# An antibody Fv against a DUF3168 domain-containing protein

This site on a DUF3168 domain-containing protein from Hyphomicrobiales posed a mixed chemical problem. Nonpolar side chains on its helices and loops lay among acidic and basic ones, so a binder had to cover greasy surface without stranding a charge away from water. All structures here were computed, and each effect came from comparing predicted interfaces rather than from measurement.

Target: MAVDLSRPLKAAIVDHIAADPGVLAFVPLDRIYAMSPPANPVWPFIRYGSPITGGFEATCWNGSTTRVTIHAFAETKTTYAGEDRALDIAAAIVNAMGSFAPDGLGVIECEWLQTRCIQEDGEADRWHSITEFDVTVIKTV

Starting Fv: VH: QVQLQQWGAGLLKPSETLSLTCAVYGGSLSGYQSSWIRQPPGKGLEWIGEIYSRGITNYNPSLKSRVTMSVDTSKNQFSLKVSSVTAADTAVYFCARGGDPEISPAVWGKGTTVTVSS VL: QSVLTQPPSASGTPGQRVSISCSGSSSNIGSLPVWWYQQLPGTAPKLLIFENKYRPSGVPDRFSGSKSGTSASLAISGLRSEDEADYYCAALDSGTASWVFGTGTKVTVL

Backbone model:
């Protein structure tokens, strides 16, 4: 019987990203959100996106495959372009997820699918990267 | 513009607890790391640790057993305690906050001289 | 733990270019960005360069930073008497999850 692991997976991913030195070199811990950010967040920041979860079954194991999106928001400064910064943060996220192995979840697969970067509607100086993964996990113990 | 003011007792005896406080003016603690760094006389800079507005801390491993930081967001202040001090803890102690876009210690207090006597 | 090594001193005459090296390891400079701080005598450090090469607002463009492999460099072109100070590199270290500072370089203007 497949098991929906969306919530424990979200917590594990957010904790993993928030502990990664490569990510923290761009985005302070206070700006990494598991939920909607405050109404006027300090930029740049990271937000866990709305996941899409399906079941996973194998002979001895049950779990879920979740399409995970992780969003990075950056604005242009005199020192760098917001698009470049959003992509640099996305690359750090991809690198961090390469070592994703949380306690309490067995990671069967964590596949980076794509990264795309879009300009925020009506905001010439604000950019947003969306990094997608397929993450298949089973409950251990 | 953001400014940091720091205060605390500057003269301690061995085994006492060092206690320092830093207040942020012209800005907020939320969304930034808040740090303590020290400099022994005639020596280089040593990072002590950082705290976030949600209370999460990250300490220098060599000091971790003796260091406690706290934050009071309602007062826009953060604090450092170092227990069981010795002469080796004699230093100028700086508070600092991250900047925008700078995520390292960017805006610094003026420093507090702490002397541990025998 | 000071794992970033700098020369203890450097000097130049006004108008010259001075370079300061910062040597680290794969767990810090080799994989993570470098910051530079200027400390004038009797004052708190001031952030001079962030993320290898960017200058904060108000830092003149005669200060520049670069990184190659596990080493970083700060260059001061057009050296001035007010540049006489101690300079520190800094980086996050992935092994300790801590900021580490360099040993410091005293720049003297002759």
């Amino acid at each position: 019987m497949a098991v929906d692991l969306s919530r424990p997976l979200k917590a594990a991913i957010v904790d993993h990203i928030a502990a990664d030195p490569g990510v923290l070199a761009f985005v302070p811990l206070d700006r990494i959100y598991a939920m909607s950010p405050p109404a006027n967040p300090v930029w740049p920041f990271i937000r866990y996106g709305s996941p899409i979860t399906g079941g996973f079954e194998a002979t001895c194991w049950n779990g879920s495959t979740t399409r995970v999106t992780i969003h990075a928001f950056a604005e242009t400064k005199t020192t760098y372009a917001g698009e470049d910064r959003a992509l640099d943060i996305a690359a750090a996220i991809v690198n961090a997820m390469g070592s994703f192995a949380p306690d309490g979840l067995g990671v069967i697969e964590c596949e980076w699918l794509q990264t795309r970067c879009i300009q925020e509607d009506g905001e010439a100086d604000r950019w947003h990267s969306i990094t997608e993964f397929d993450v298949t996990v089973i409950k251990t113990v | 513009q953001v400014q940091l003011q720091q205060w605390g007792a500057g003269l301690l005896k061995p085994s006492e607890t060092l206690s320092l406080t830093c207040a942020v003016y012209g800005g907020s603690l939320s969304g930034y790391q808040s740090s303590w760094i020290r400099q022994p006389p005639g020596k280089g800079l040593e990072w002590i640790g950082e705290i976030y507005s949600r209370g999460i801390t990250n300490y220098n491993p060599s000091l971790k057993s003796r260091v406690t930081m706290s934050v009071d967001t309602s007062k826009n202040q953060f604090s450092l305690k170092v227990s069981s001090v010795t002469a080796a803890d004699t230093a100028v102690y700086f508070c600092a906050r991250g900047g925008d876009p700078e995520i390292s210690p960017a805006v610094w207090g003026k420093g507090t001289t702490v002397t541990v006597s025998s | 733990q000071s794992v970033l090594t700098q020369p203890p001193s450097a000097s130049g005459t006004p108008g010259q270019r001075v370079s300061i090296s910062c040597s680290g390891s794969s767990s810090n400079i080799g994989s993570l960005p470098v910051w530079w701080y200027q400390q004038l005598p009797g004052t708190a450090p001031k952030l001079l360069i962030f993320e290898n090469k960017y200058r904060p607002s108000g830092v003149p463009d005669r200060f520049s930073g670069s990184k190659s492999g596990t080493s970083a460099s700060l260059a001061i072109s057009g050296l001035r008497s007010e540049d006489e100070a101690d300079y520190y590199c800094a980086a996050l270290d992935s092994g300790t999850a801590s900021w580490v500072f360099g040993t410091g370089t005293k720049v003297t203007v002759l």

Numbering is sequential along each chain, rather than by an antibody scheme, and binder residues are marked VH or VL. Each mutant was made from the working design, meaning the best so far, and compared with it.

## Isoleucine in place of VL Pro33

The predicted effect of this substitution on affinity was detrimental. The CDR-L1 proline had rested against target Ala25, whereas the mutant could not be placed reliably on the target. Isoleucine is also nonpolar, so its branched bulk may have been the difficulty. The starting Fv remained the working design.

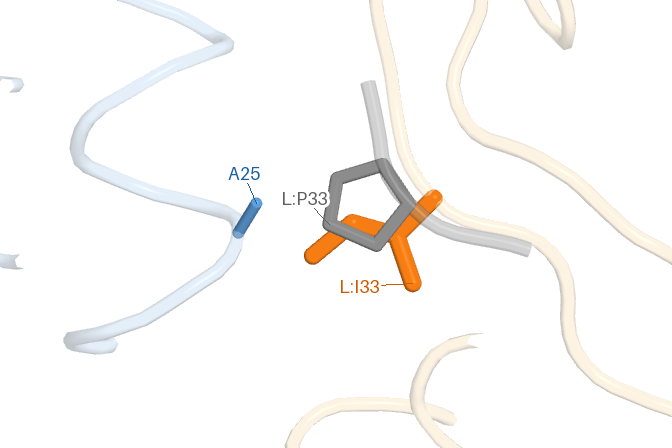
Isoleucine in place of VL Pro33 beside target Ala25, with the old side chain gray, the new one orange and the target's residues blue. Throughout, dashed lines are the polar contacts of just the one model drawn; the description keeps to bonds found in a majority of the models.

## Glutamate in place of VH Gln33, tryptophan in place of VH Ser34

With these CDR-H1 substitutions, the Fv likely ranked below the working design as a binder. VH Gln33 had only grazed target Pro28, and VH Ser34 had made no lasting contact. The mutant gave no dependable binding geometry and was dropped. A new charge or a large ring might have disturbed the loop, but their effects were not separated.

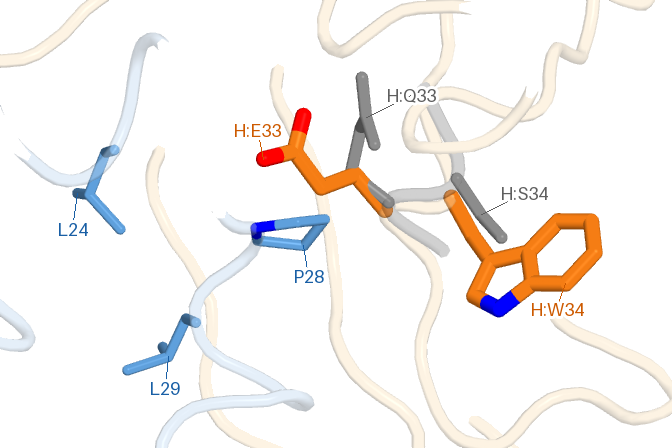
Glutamate and tryptophan in place of VH Gln33 and Ser34, with target Leu24, Pro28 and Leu29.

## Tyrosine in place of VH Gly31, tryptophan in place of VL Leu32

Carrying both aromatics, the Fv was predicted to bind far worse than the working design. VH Gly31 in CDR-H1 had made backbone hydrogen bonds to target Asp30 and Arg31, while VL Leu32 in CDR-L1 had covered target Pro21. The mutant's placement was uncertain, and it was discarded. Either ring could have crowded the interface, or the heavy-chain loop may have needed glycine's backbone freedom.

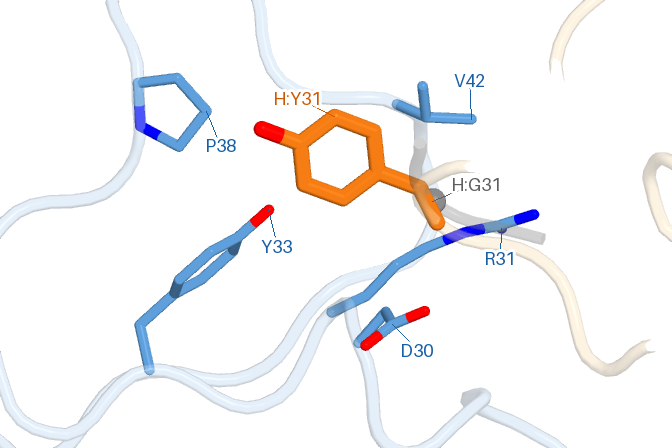
Tyrosine in place of VH Gly31, with target Asp30, Arg31, Tyr33, Pro38 and Val42.

## Asparagine in place of VL Pro33

What this substitution produced in the model was essentially unaltered binding. The proline's contact with target Ala25 gave way to a faint one between asparagine and target Phe26, and VL Leu92 picked up target Pro21. Proline thus seemed dispensable, with compact asparagine fitting where isoleucine had not. The working design stayed as it was.

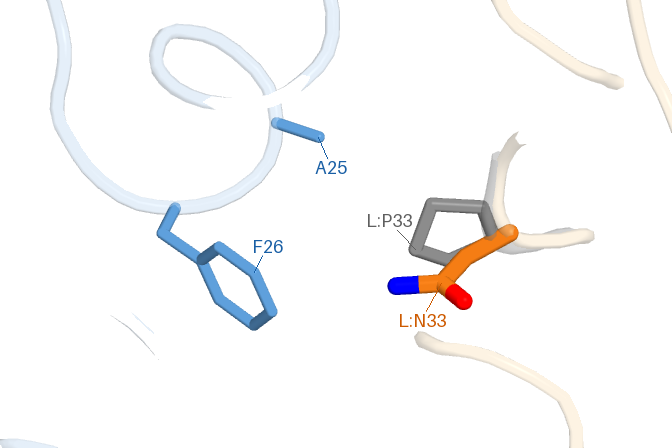
Asparagine in place of VL Pro33, with target Ala25 and Phe26.

## Tyrosine in place of VH Ser53

The computed effect on affinity was strongly detrimental. This CDR-H2 serine had hydrogen-bonded to target Asp30 through both backbone and side chain, and with tyrosine no trustworthy complex emerged. Tyrosine holds its hydroxyl at the far end of a rigid ring, probably too far out for so close an approach to the carboxylate. Serine was retained.

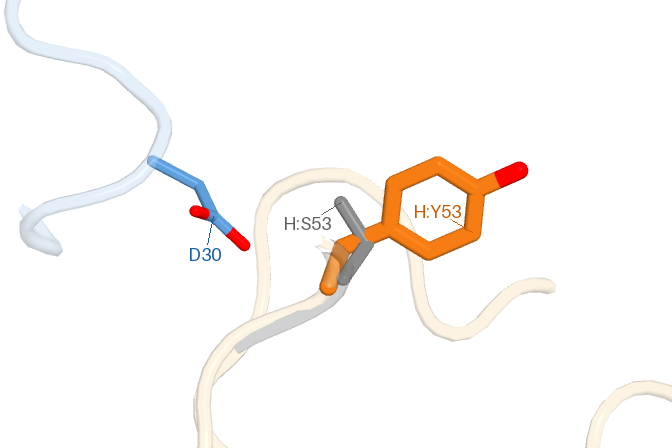
Tyrosine in place of VH Ser53, with target Asp30.

## Valine in place of VH Ile56

With valine here, the Fv likely ranked alongside the working design as a binder. Both versions of this CDR-H2 residue lay against target Leu29, which suggested that the nonpolar contact did not need isoleucine's extra carbon. The substitution was not carried forward.

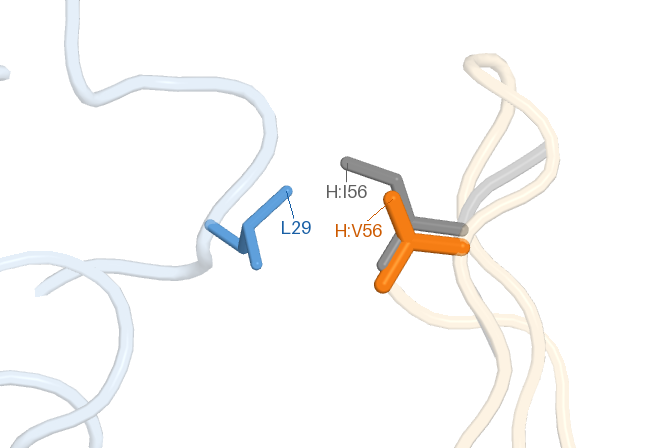
Valine in place of VH Ile56, with target Leu29.

## Glycine in place of VL Ser94

Carrying this CDR-L3 glycine, the Fv was predicted to bind better, and it became the working design. Serine had sat against target Pro21, which glycine only brushed, so the contacts did not explain the gain. Glycine may have relaxed the loop or spared a hydroxyl an unfavorable position beside a nonpolar ring.

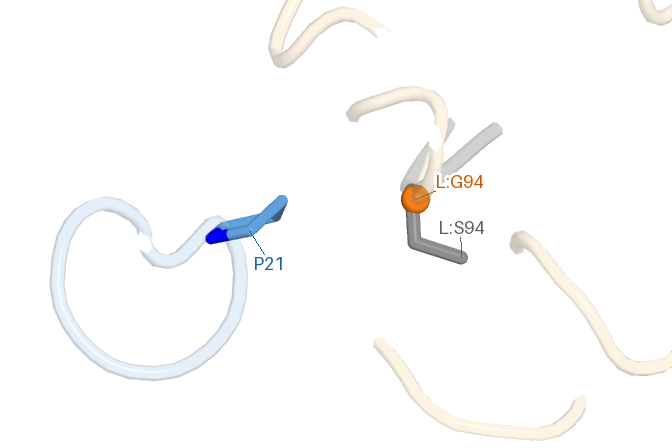
Glycine in place of VL Ser94, with target Pro21.

## Asparagine in place of VL Tyr54

This substitution left predicted binding about the same. Asparagine lay against target Thr79 as the CDR-L2 tyrosine had, so the aromatic ring apparently added little that a smaller polar side chain could not supply. The working design kept tyrosine.

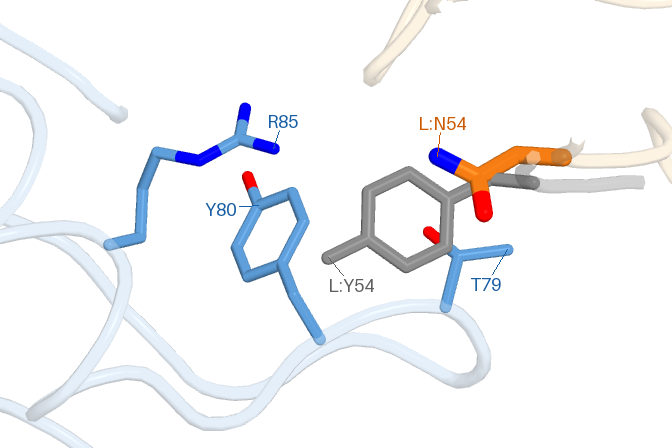
Asparagine in place of VL Tyr54, with target Thr79, Tyr80 and Arg85.

## Lysine in place of VH Ser104

The expected effect on affinity was beneficial, and the lysine joined VL Gly94 in the working design. The CDR-H3 serine had made no consistent contact, and lysine merely skimmed target Leu24, forming no salt bridge with the target. Its neighbor VH Ile103, however, gained contact with target Phe26 and Val27, while VL Leu92 lost target Ala25. The benefit was plausibly indirect, through a loop position that buried more of the isoleucine.

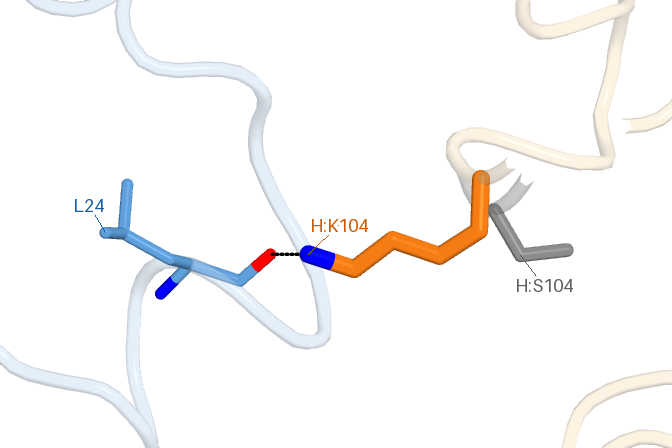
Lysine in place of VH Ser104, with target Leu24.

## Lysine in place of VH Asp100

With this charge reversal in CDR-H3, the Fv was predicted to rank far below the working design as a binder. Aspartate had formed a salt bridge with target Lys77, despite lying near the like charge of target Glu75. Lysine lost that bridge and instead made a backbone hydrogen bond to target Arg31, as did VH Gly99. The ion pair seemed to be worth more than the new bonds and the relief from repulsion together, and aspartate stayed.

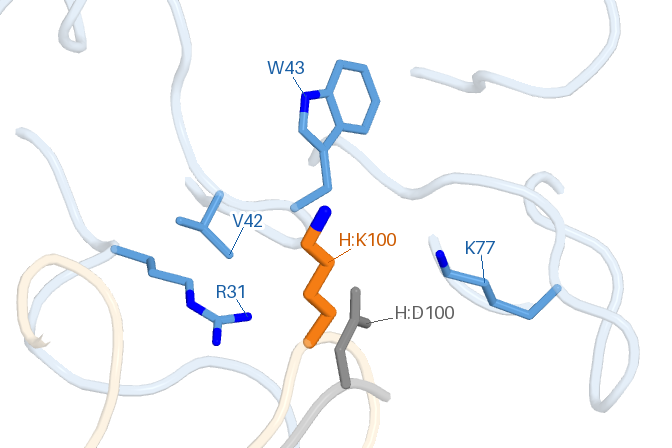
Lysine in place of VH Asp100, with target Arg31, Val42, Trp43 and Lys77.

## Valine in place of VH Ile103

Carrying valine here, the Fv bound worse than the working design in the model. The shorter side chain still covered target Phe26, Val27 and Pro28 but no longer reached target Ala25. Elsewhere in CDR-H3, VH Asp100 moved away from target Glu75 and lost its salt bridge to target Lys77, and VH Pro101 also lost contact with that lysine. Isoleucine, which was retained, may therefore have helped seat the whole loop.

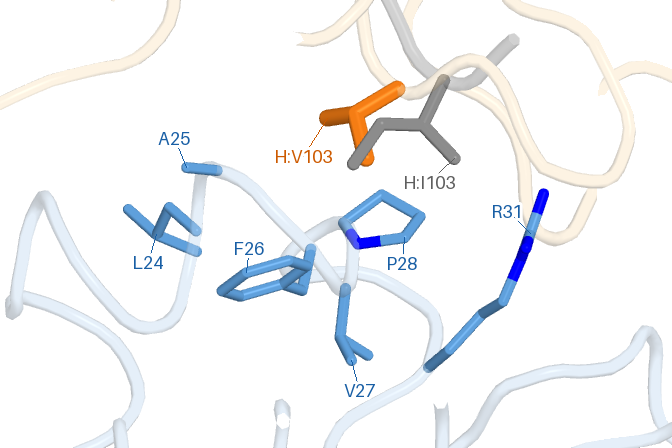
Valine in place of VH Ile103, with target Leu24 through Pro28 and Arg31.

## Isoleucine in place of VL Pro33, alongside VL Gly94 and VH Lys104

What isoleucine produced in this newer background was much weaker predicted binding. Proline had still been resting on target Ala25, and once again the mutant had no reliable placement. The repeat supported the idea that a branched, bulky residue suited this position poorly. Proline stayed.

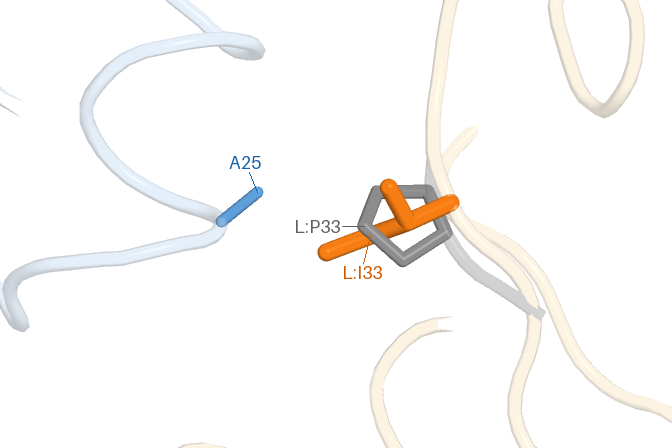
Isoleucine in place of VL Pro33, with target Ala25.

## Asparagine in place of VH Leu29, glutamate in place of VH Gln33

The predicted effect of this CDR-H1 pair on affinity was beneficial, and both substitutions entered the working design. VH Leu29 had only grazed target Asp30, VH Gln33 had no persistent contact by this stage, and neither replacement engaged the target steadily. VL Leu92 regained target Ala25 and let go of target Pro21, which hardly explained the result. A change in loop shape was possible, but neither substitution could be credited alone. The same glutamate had fared worse with VH Trp34 in the starting background.

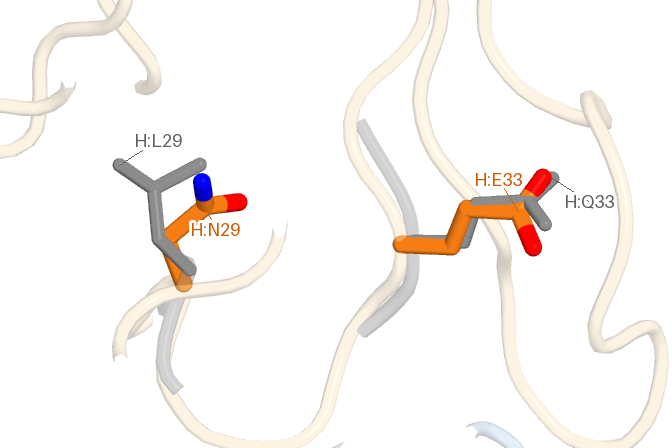
Asparagine in place of VH Leu29 and glutamate in place of VH Gln33, with no target residue near enough to be drawn.

## Tryptophan in place of VH Tyr52

With tryptophan here, the Fv was expected to rank below the working design as a binder. The CDR-H2 tyrosine had lain across target Pro28, Leu29 and Asp30, and tryptophan kept these contacts except for the proline. VH Asp100 was also no longer close to target Glu75, but any relief from repulsion did not rescue the mutant. The larger ring probably matched this target loop less well, and tyrosine was kept.

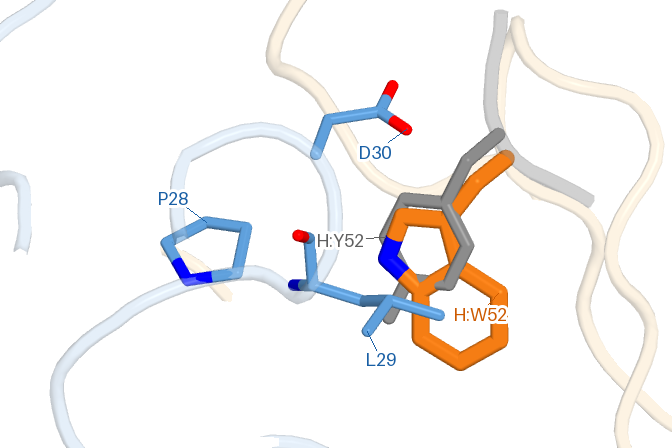
Tryptophan in place of VH Tyr52, with target Pro28, Leu29 and Asp30.

## Asparagine in place of VH Tyr32, glutamate in place of VH Asp100

Carrying this pair, the Fv was modelled to bind far worse than the working design. In CDR-H1, tyrosine's contact with target Val42 gave way to a hydrogen bond from asparagine to target Arg31. In CDR-H3, glutamate lay against target Val42 instead of pairing with target Lys77, so keeping the charge had not kept the salt bridge. VH Gly31 lost its backbone bond to target Asp30, and both VH Ile103 and VL Leu92 left target Ala25, the leucine picking up target Pro21. The disruption could not be assigned to either substitution, and neither was kept.

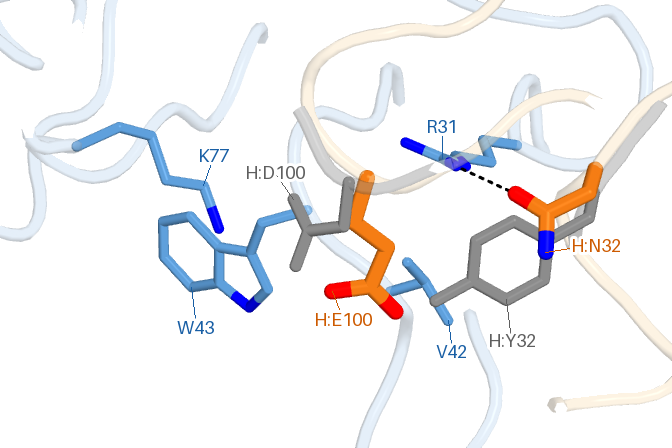
Asparagine in place of VH Tyr32 and glutamate in place of VH Asp100, with target Arg31, Val42, Trp43 and Lys77.

## The resulting design and what the target favored

The best design combined glycine in place of VL Ser94, lysine in place of VH Ser104, asparagine in place of VH Leu29 and glutamate in place of VH Gln33. It ranked far above the starting Fv in predicted binding, with a confidently modelled interface.

Final Fv: VH: QVQLQQWGAGLLKPSETLSLTCAVYGGSNSGYESSWIRQPPGKGLEWIGEIYSRGITNYNPSLKSRVTMSVDTSKNQFSLKVSSVTAADTAVYFCARGGDPEIKPAVWGKGTTVTVSS VL: QSVLTQPPSASGTPGQRVSISCSGSSSNIGSLPVWWYQQLPGTAPKLLIFENKYRPSGVPDRFSGSKSGTSASLAISGLRSEDEADYYCAALDGGTASWVFGTGTKVTVL

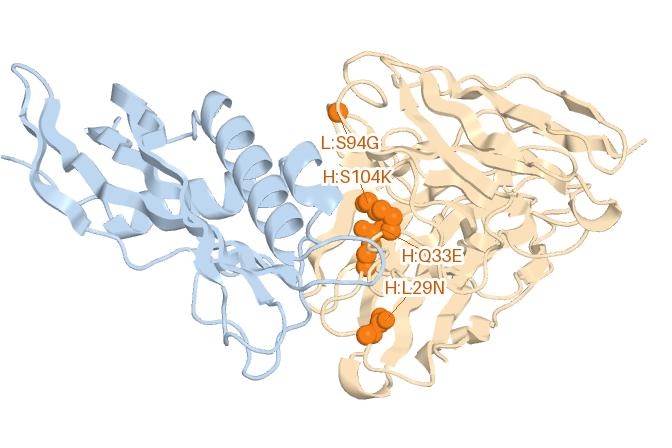
The whole final complex, with the target pale blue, the binder pale orange and the side chains that differ from the start as orange spheres.

The predictions favored a close heavy-chain fit along the target from Ala25 to Arg31. For the nonpolar part, that meant isoleucine rather than valine at VH 103 and tyrosine rather than tryptophan at VH 52. Around target Asp30, it meant a small residue at VH 53, accompanied by the backbone bonds of VH Gly31 and a salt bridge from VH Arg54, which was never varied. Opposite target Lys77, the predictions favored aspartate at VH 100. There was more latitude at VH 56 and VL 54, which tolerated valine and asparagine respectively.

The predicted gains came from residues that made little direct contact themselves. The models thus favored preserving the central contacts and varying the loop positions around them, while avoiding a bulky ring at VH 53, a positive charge at VH 100 and isoleucine at VL 33.